Refining a nanobody against a mollusc phosphodiesterase

The target was a phosphodiesterase from Mollusca, possibly a single domain of it: MGNGSSFEQAKTVFLEINGKEEKIIFSRHTSSRDIHELIAQAANVNKHAIITLRDRNGAHVSVSPTMPQNTSANPYKVHAKDPPAPTGKI

The starting nanobody, numbered sequentially along its chain: DVQLVESGGGLVQPGGSLRLSCAASGRTLSKYANGWFRQAPGKEREFVVAISWSGSTVDAVSLEGRFTISRDNAKNTVYLQINSLRPEDTAVYYCASPGGEPRSDGFYLGDFAYWGQGTLVTVSS

Everything said here about structures and binding comes from computational prediction, with nothing measured.

1. F107S+G110F, both in the nanobody's CDR3 loop, was predicted to impair binding. Phe107 had rested against the target's strand residue Ile25 and shared a backbone hydrogen bond with it, while Gly110 only grazed the target's Lys23. The variant could not be placed reliably. Serine may have left Ile25 uncovered, or the new ring at 110 may have crowded the loop, but the pair could not separate these effects.

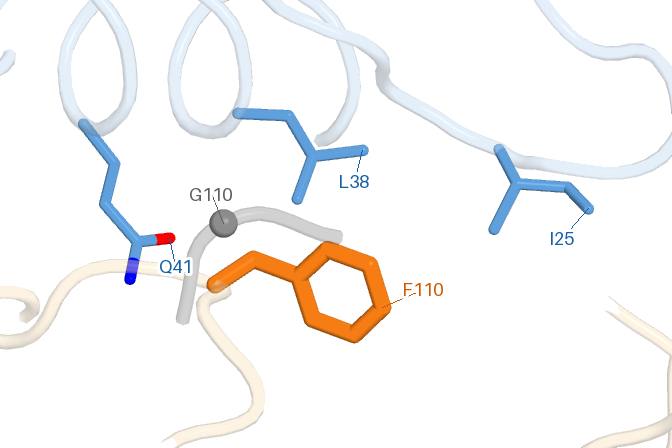
G110F laid onto the earlier design's pose near the target's Ile25, Leu38 and Gln41, with the old side chain gray, the new one orange and target residues blue. Dashes in these pictures mark polar contacts in a single prediction; a bond that most other predictions lack is treated as absent in the text.

2. Y108K, in CDR3, was computed to be unfavorable. Tyr108 had hydrogen-bonded to the target's Glu22 and lain against Glu22, Ile24, Gln41 and Ala42, bridging a strand and a helix. Lysine might seem a natural partner for glutamate, yet no dependable pose emerged. A thin, flexible chain probably could not fill the space the ring had occupied.

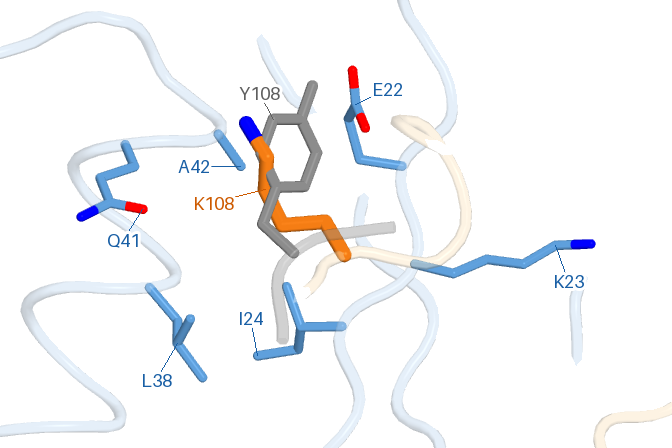
Y108K beside the target's Glu22, Ile24, Gln41 and Ala42.

3. With T57M+D111N, the modelled interface improved, and this variant became the running best. In CDR2, Met57 kept threonine's contact with the target's Phe7 and added a backbone hydrogen bond to Glu8. The nanobody's Val49, Asp59 and Ile69 also settled against Phe7. In CDR3, Asn111 merely brushed the target's Gln41, where aspartate had made a hydrogen bond. A snugger, greasier seat for Phe7 was a plausible source of the gain, although neither replacement was tested alone.

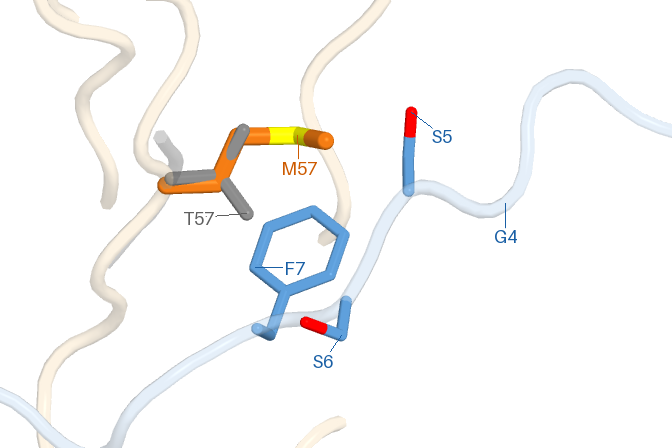
T57M next to the target's Gly4, Ser5, Ser6 and Phe7.

4. Predicted affinity decreased sharply with G106N+Y108R, and the binding arrangement became uncertain. Gly106 in CDR3 had lightly touched the target's Ile25 and Leu38, where an added side chain might lack room. Arginine, like lysine before it, put a flexible, positively charged chain in place of the tyrosine that spanned Glu22 and Ala42. Either change could have contributed.

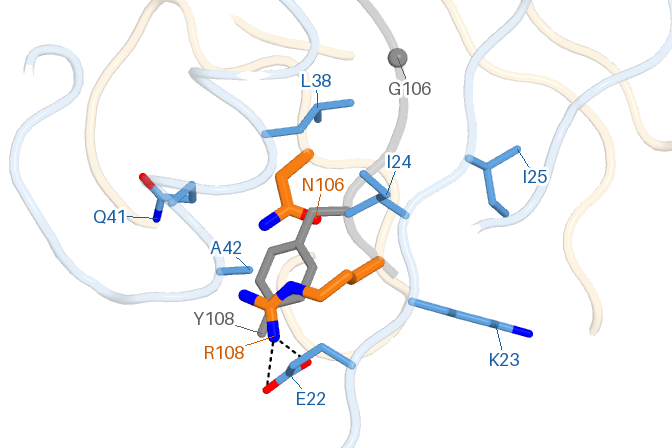
G106N+Y108R among the target's Glu22, Ile24, Ile25, Leu38, Gln41 and Ala42.

5. V58Y+Y108F was expected to hurt, and the prediction settled on no clear pose. Val58 in CDR2 had sat against the target's Glu8 and Ala10, a spot where tyrosine may have been too bulky. Phe108 retained the ring but lacked the hydroxyl for hydrogen bonding to the target's Glu22. That hinted at a role for the hydroxyl, though the change at 58 clouded the comparison.

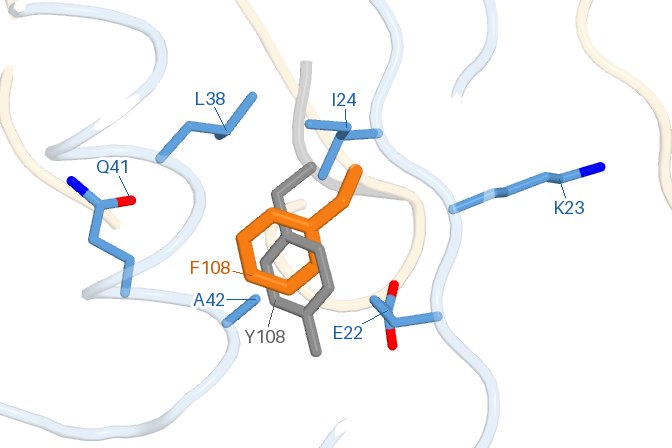
Y108F near the target's Glu22, Ile24, Gln41 and Ala42.

6. L109I, in CDR3, was predicted to impair binding severely. Leu109 had formed a backbone hydrogen bond with the target's Lys23 and nestled against Lys23 and Ile25. With isoleucine, the nanobody had no well-defined position. Isoleucine is just as large and hydrophobic as leucine but branches nearer the backbone, and the contacts did not explain so large an effect.

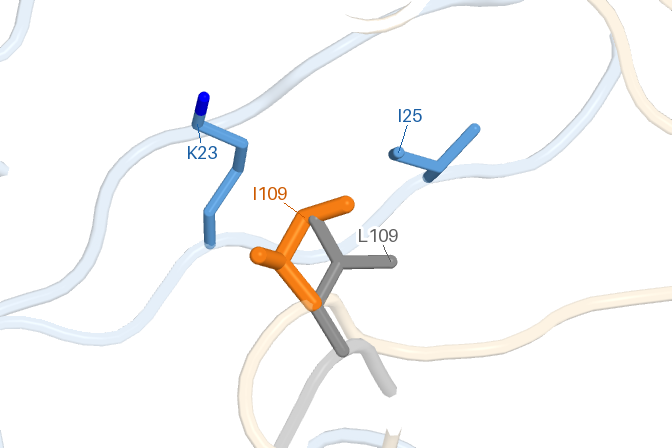
L109I with the target's Lys23 and Ile25.

7. The modelled interface deteriorated with E101Y. Glu101 in CDR3 had made no lasting contact with the target, so the uncertain placement of this variant could not be traced to a lost interaction. Swapping a charge for a large ring may have altered how the loop folded.

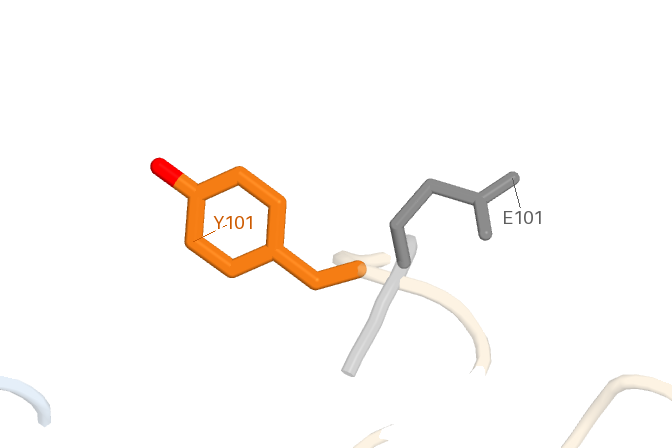
E101Y laid onto the earlier design's pose, with no target residue close enough to draw.

8. L109R was computed to be strongly unfavorable. Leucine had covered the target's Ile25 and Lys23, and the arginine variant gave no trustworthy complex. A positive charge was probably a poor match for a patch made of a hydrophobic side chain and a lysine that was itself positive.

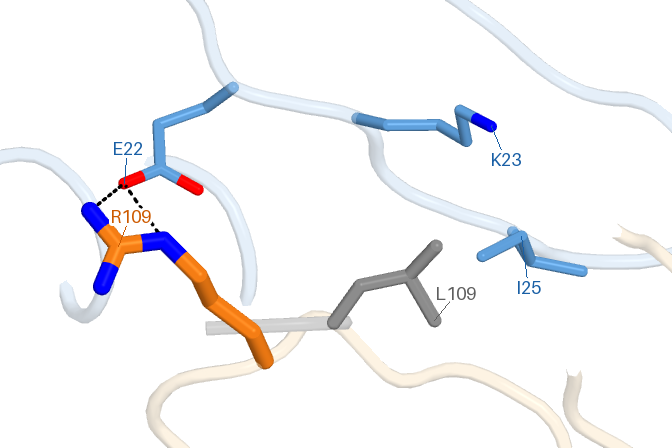
L109R beside the target's Glu22, Lys23 and Ile25.

9. R103K+F107I, both in CDR3, was expected to hurt a great deal. Arg103 had only skimmed the target's Glu37 and Gln41, whereas Phe107 had lain directly on Ile25. The variant's pose was unresolved. Because the pair preserved both the charge at 103 and the hydrophobic character at 107, side-chain shape may have mattered at one or both sites.

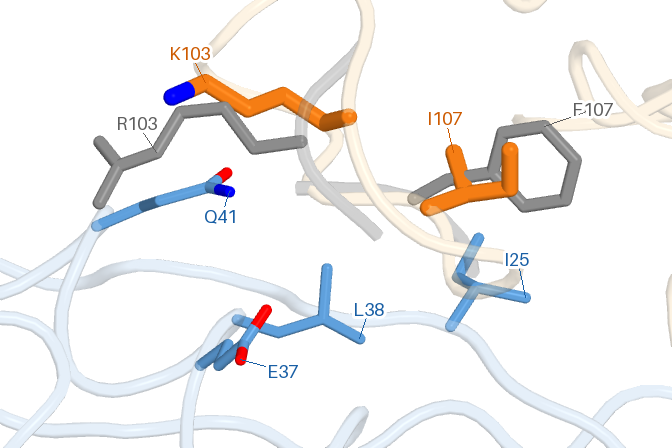
R103K+F107I near the target's Ile25, Glu37, Leu38 and Gln41.

10. R103S on its own decreased predicted affinity and left the docking in doubt. Arginine's contacts with the target's Glu37 and Gln41 had been too faint to explain this readily. Its long, charged side chain may have offered some attraction to Glu37 or helped to support CDR3.

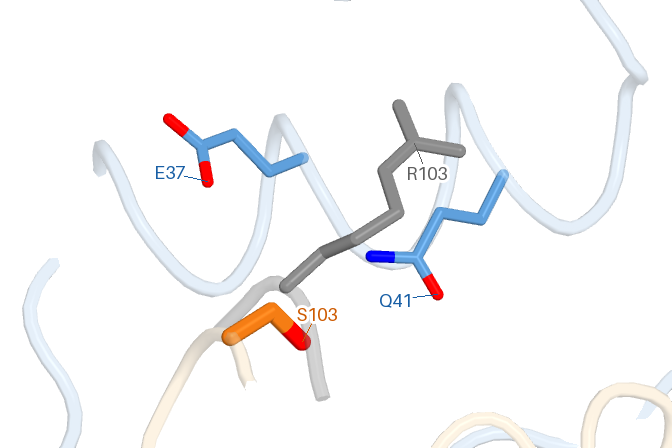
R103S with the target's Glu37 and Gln41.

11. P102S was predicted to improve binding and joined the running best. Pro102 in CDR3 had made no persistent contact, but Ser102 hydrogen-bonded to the target's Gln41. Nearby, the backbone of the nanobody's Asp105 gained a hydrogen bond to the target's Asp34. Replacing rigid proline with a small polar residue probably let the loop settle against this helical surface.

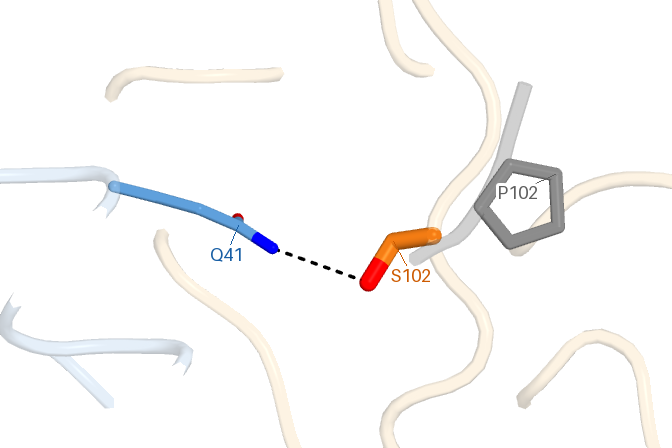
P102S next to the target's Gln41.

12. L109I, now made in the design carrying Ser102, increased predicted affinity and was kept. Ile109 made the same contacts as leucine, with a backbone hydrogen bond to the target's Lys23 and packing against Lys23 and Ile25, so these did not account for the gain. The same replacement had been strongly unfavorable in variant 6, and only P102S distinguished the two backgrounds. The altered loop may have accommodated isoleucine better, though the reversal could also reflect variability in the predictions.

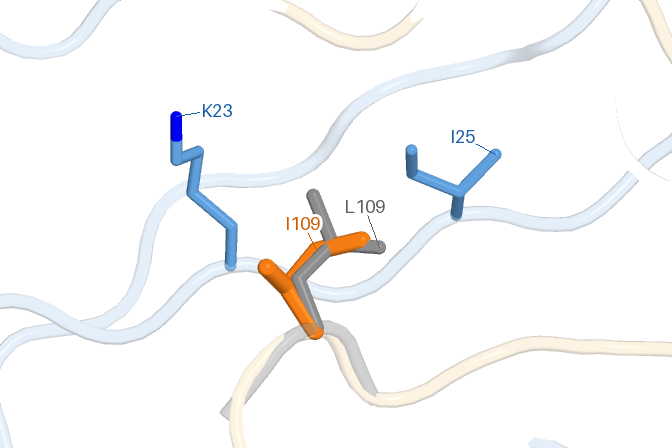
L109I against the target's Lys23 and Ile25.

13. D59R+G100N was computed to be favorable and became the running best. In CDR2, Arg59 preserved aspartate's packing on the target's Phe7 and its backbone hydrogen bonds with Glu8 and Ala10, while neighboring Val58 lost its contact with Glu8. In CDR3, Asn100 just reached the target's Gln41, with which glycine had made no regular contact. Trading a negative charge for a positive one near Glu8 might have helped, but no new salt bridge appeared and neither replacement was isolated.

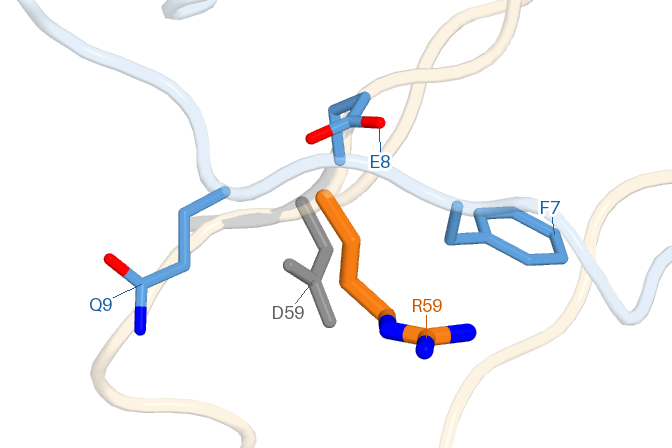
D59R alongside the target's Phe7, Glu8 and Gln9.

14. With G106R+I109W, the modelled interface deteriorated badly. Gly106 had been in glancing contact with the target's Ile25, Phe26, Thr30 and Leu38, and Ile109 had fitted against Lys23 and Ile25. Both replacements added considerable bulk close to the target's strand. Crowding at either site could explain why no convincing pose was found.

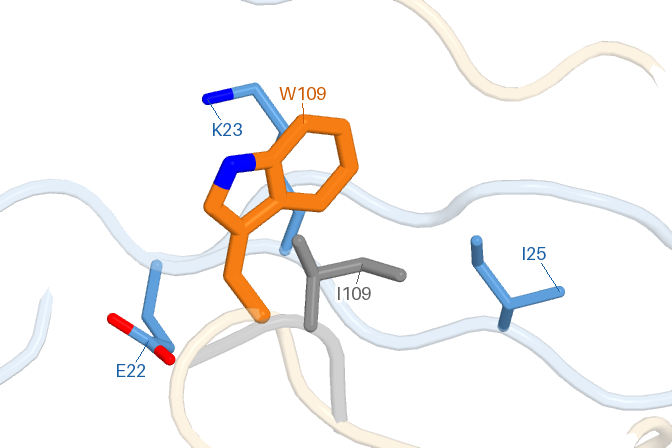
I109W near the target's Glu22, Lys23 and Ile25.

15. N34M left predicted affinity essentially unchanged and was not kept. This nanobody position lay in CDR1, and neither asparagine nor methionine engaged the target consistently. The more hydrophobic side chain apparently had no target surface to cover.

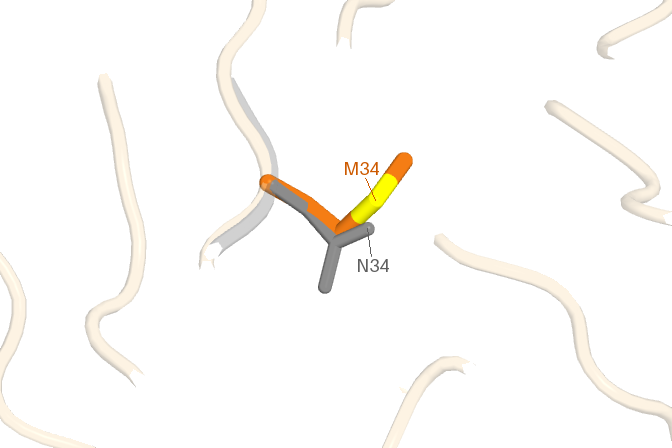
N34M, with no target residue near enough to be shown.

16. S54G was computed to be neutral, so the running best stayed as it was. Although position 54 belonged to CDR2, it made no sustained contact as either serine or glycine. Removing the small side chain seemed to cost nothing at the interface.

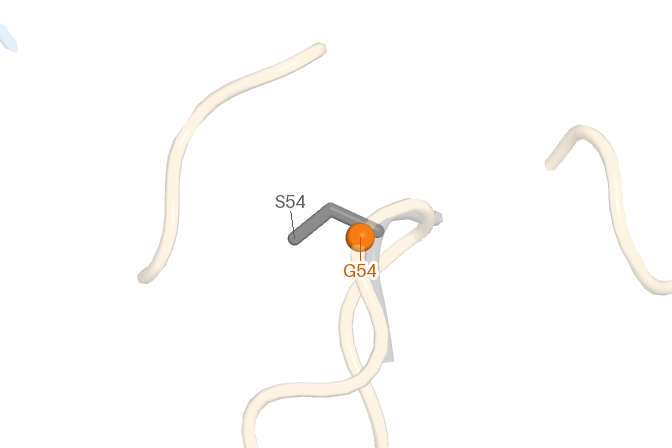
S54G, with no target residue within drawing range.

17. K31R+N34M was expected to make little difference and was not carried forward. Neither CDR1 position held a contact with the target before or after. The nanobody's Val58 regained its packing against the target's Glu8, without evident benefit. As with N34M alone, CDR1 appeared to play little part in this pose.

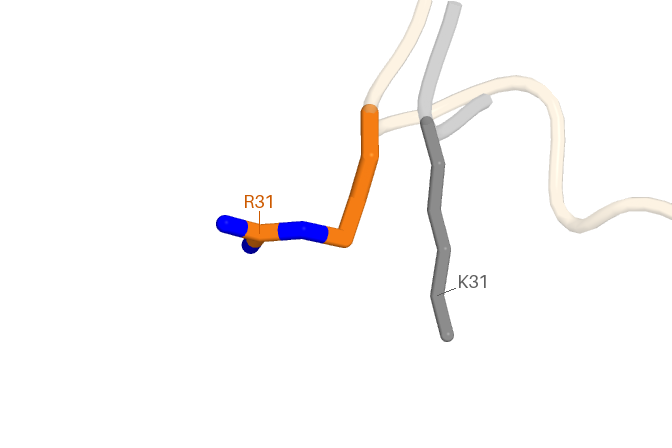
K31R, with no target residue close enough to appear.

18. S102A+I109K was predicted to impair binding greatly, and the nanobody could no longer be positioned with any certainty. Ser102, by then only lightly touching the target's Gln41, lost its hydroxyl. Lysine replaced the isoleucine that had covered the target's Lys23 and Ile25. Repulsion from Lys23 would fit the earlier result with arginine, although a contribution from Ala102 could not be excluded.

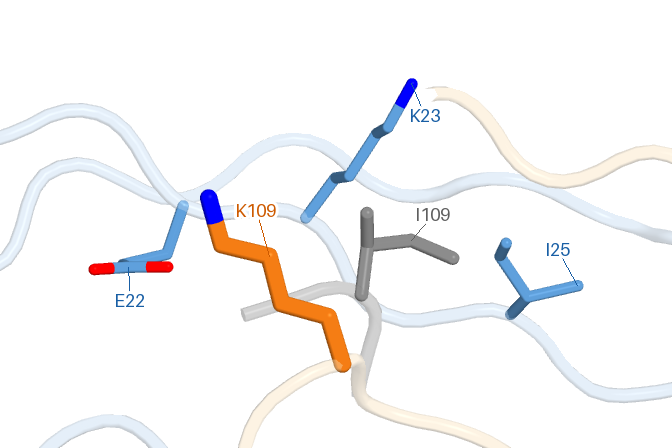
I109K beside the target's Glu22, Lys23 and Ile25.

The best design overall was variant 13, which carried T57M+D59R+G100N+P102S+L109I+D111N. Its modelled interface was confidently placed, and it was predicted to bind far better than the starting nanobody.

Its sequence: DVQLVESGGGLVQPGGSLRLSCAASGRTLSKYANGWFRQAPGKEREFVVAISWSGSMVRAVSLEGRFTISRDNAKNTVYLQINSLRPEDTAVYYCASPGNESRSDGFYIGNFAYWGQGTLVTVSS

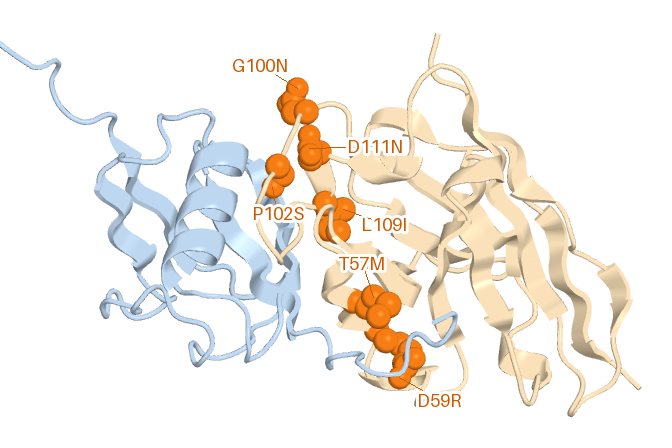
The whole final complex, with the target pale blue, the nanobody pale orange and side chains that differ from the start shown as orange spheres.

Against this target, the predictions favored a CDR3 that paired backbone to backbone with the strand at Lys23 and Ile25, using nanobody positions 109 and 107. Phenylalanine at 107 covered Ile25, helped by framework Phe47, though replacements at 107 were only tried in pairs. Position 109 suited a medium-sized hydrophobic side chain, with isoleucine preferred over leucine only once Ser102 was present. Tyrosine remained the choice at 108, offering a ring for the target's Ile24, Gln41 and Ala42 and a hydrogen bond for Glu22.

The target's loop from Phe7 to Ala10 provided another anchor. The favored design surrounded Phe7 with the nanobody's Val49, Met57, Arg59, Thr68 and Ile69, and made backbone hydrogen bonds from positions 57 and 59. Its Val58 and Val61 supplied compact contacts with the target's Ala10 and Gln9. Along the helical surface, the predictions favored small polar side chains, with the nanobody's Ser102 near Gln41 and Ser104 against Asp34 and Leu38. The nanobody's Asp105 bonded to Asp34 through its backbone but also brought like charges together, a possible weakness that went untested.

The predictions argued against positive charges at 108 or 109, tyrosine at 101 and serine in place of Arg103. Paired replacements also suggested caution about enlarging Val58, Gly106 or Gly110, or placing tryptophan at 109. The changes tried at 31, 34 and 54, away from the target, brought no predicted benefit.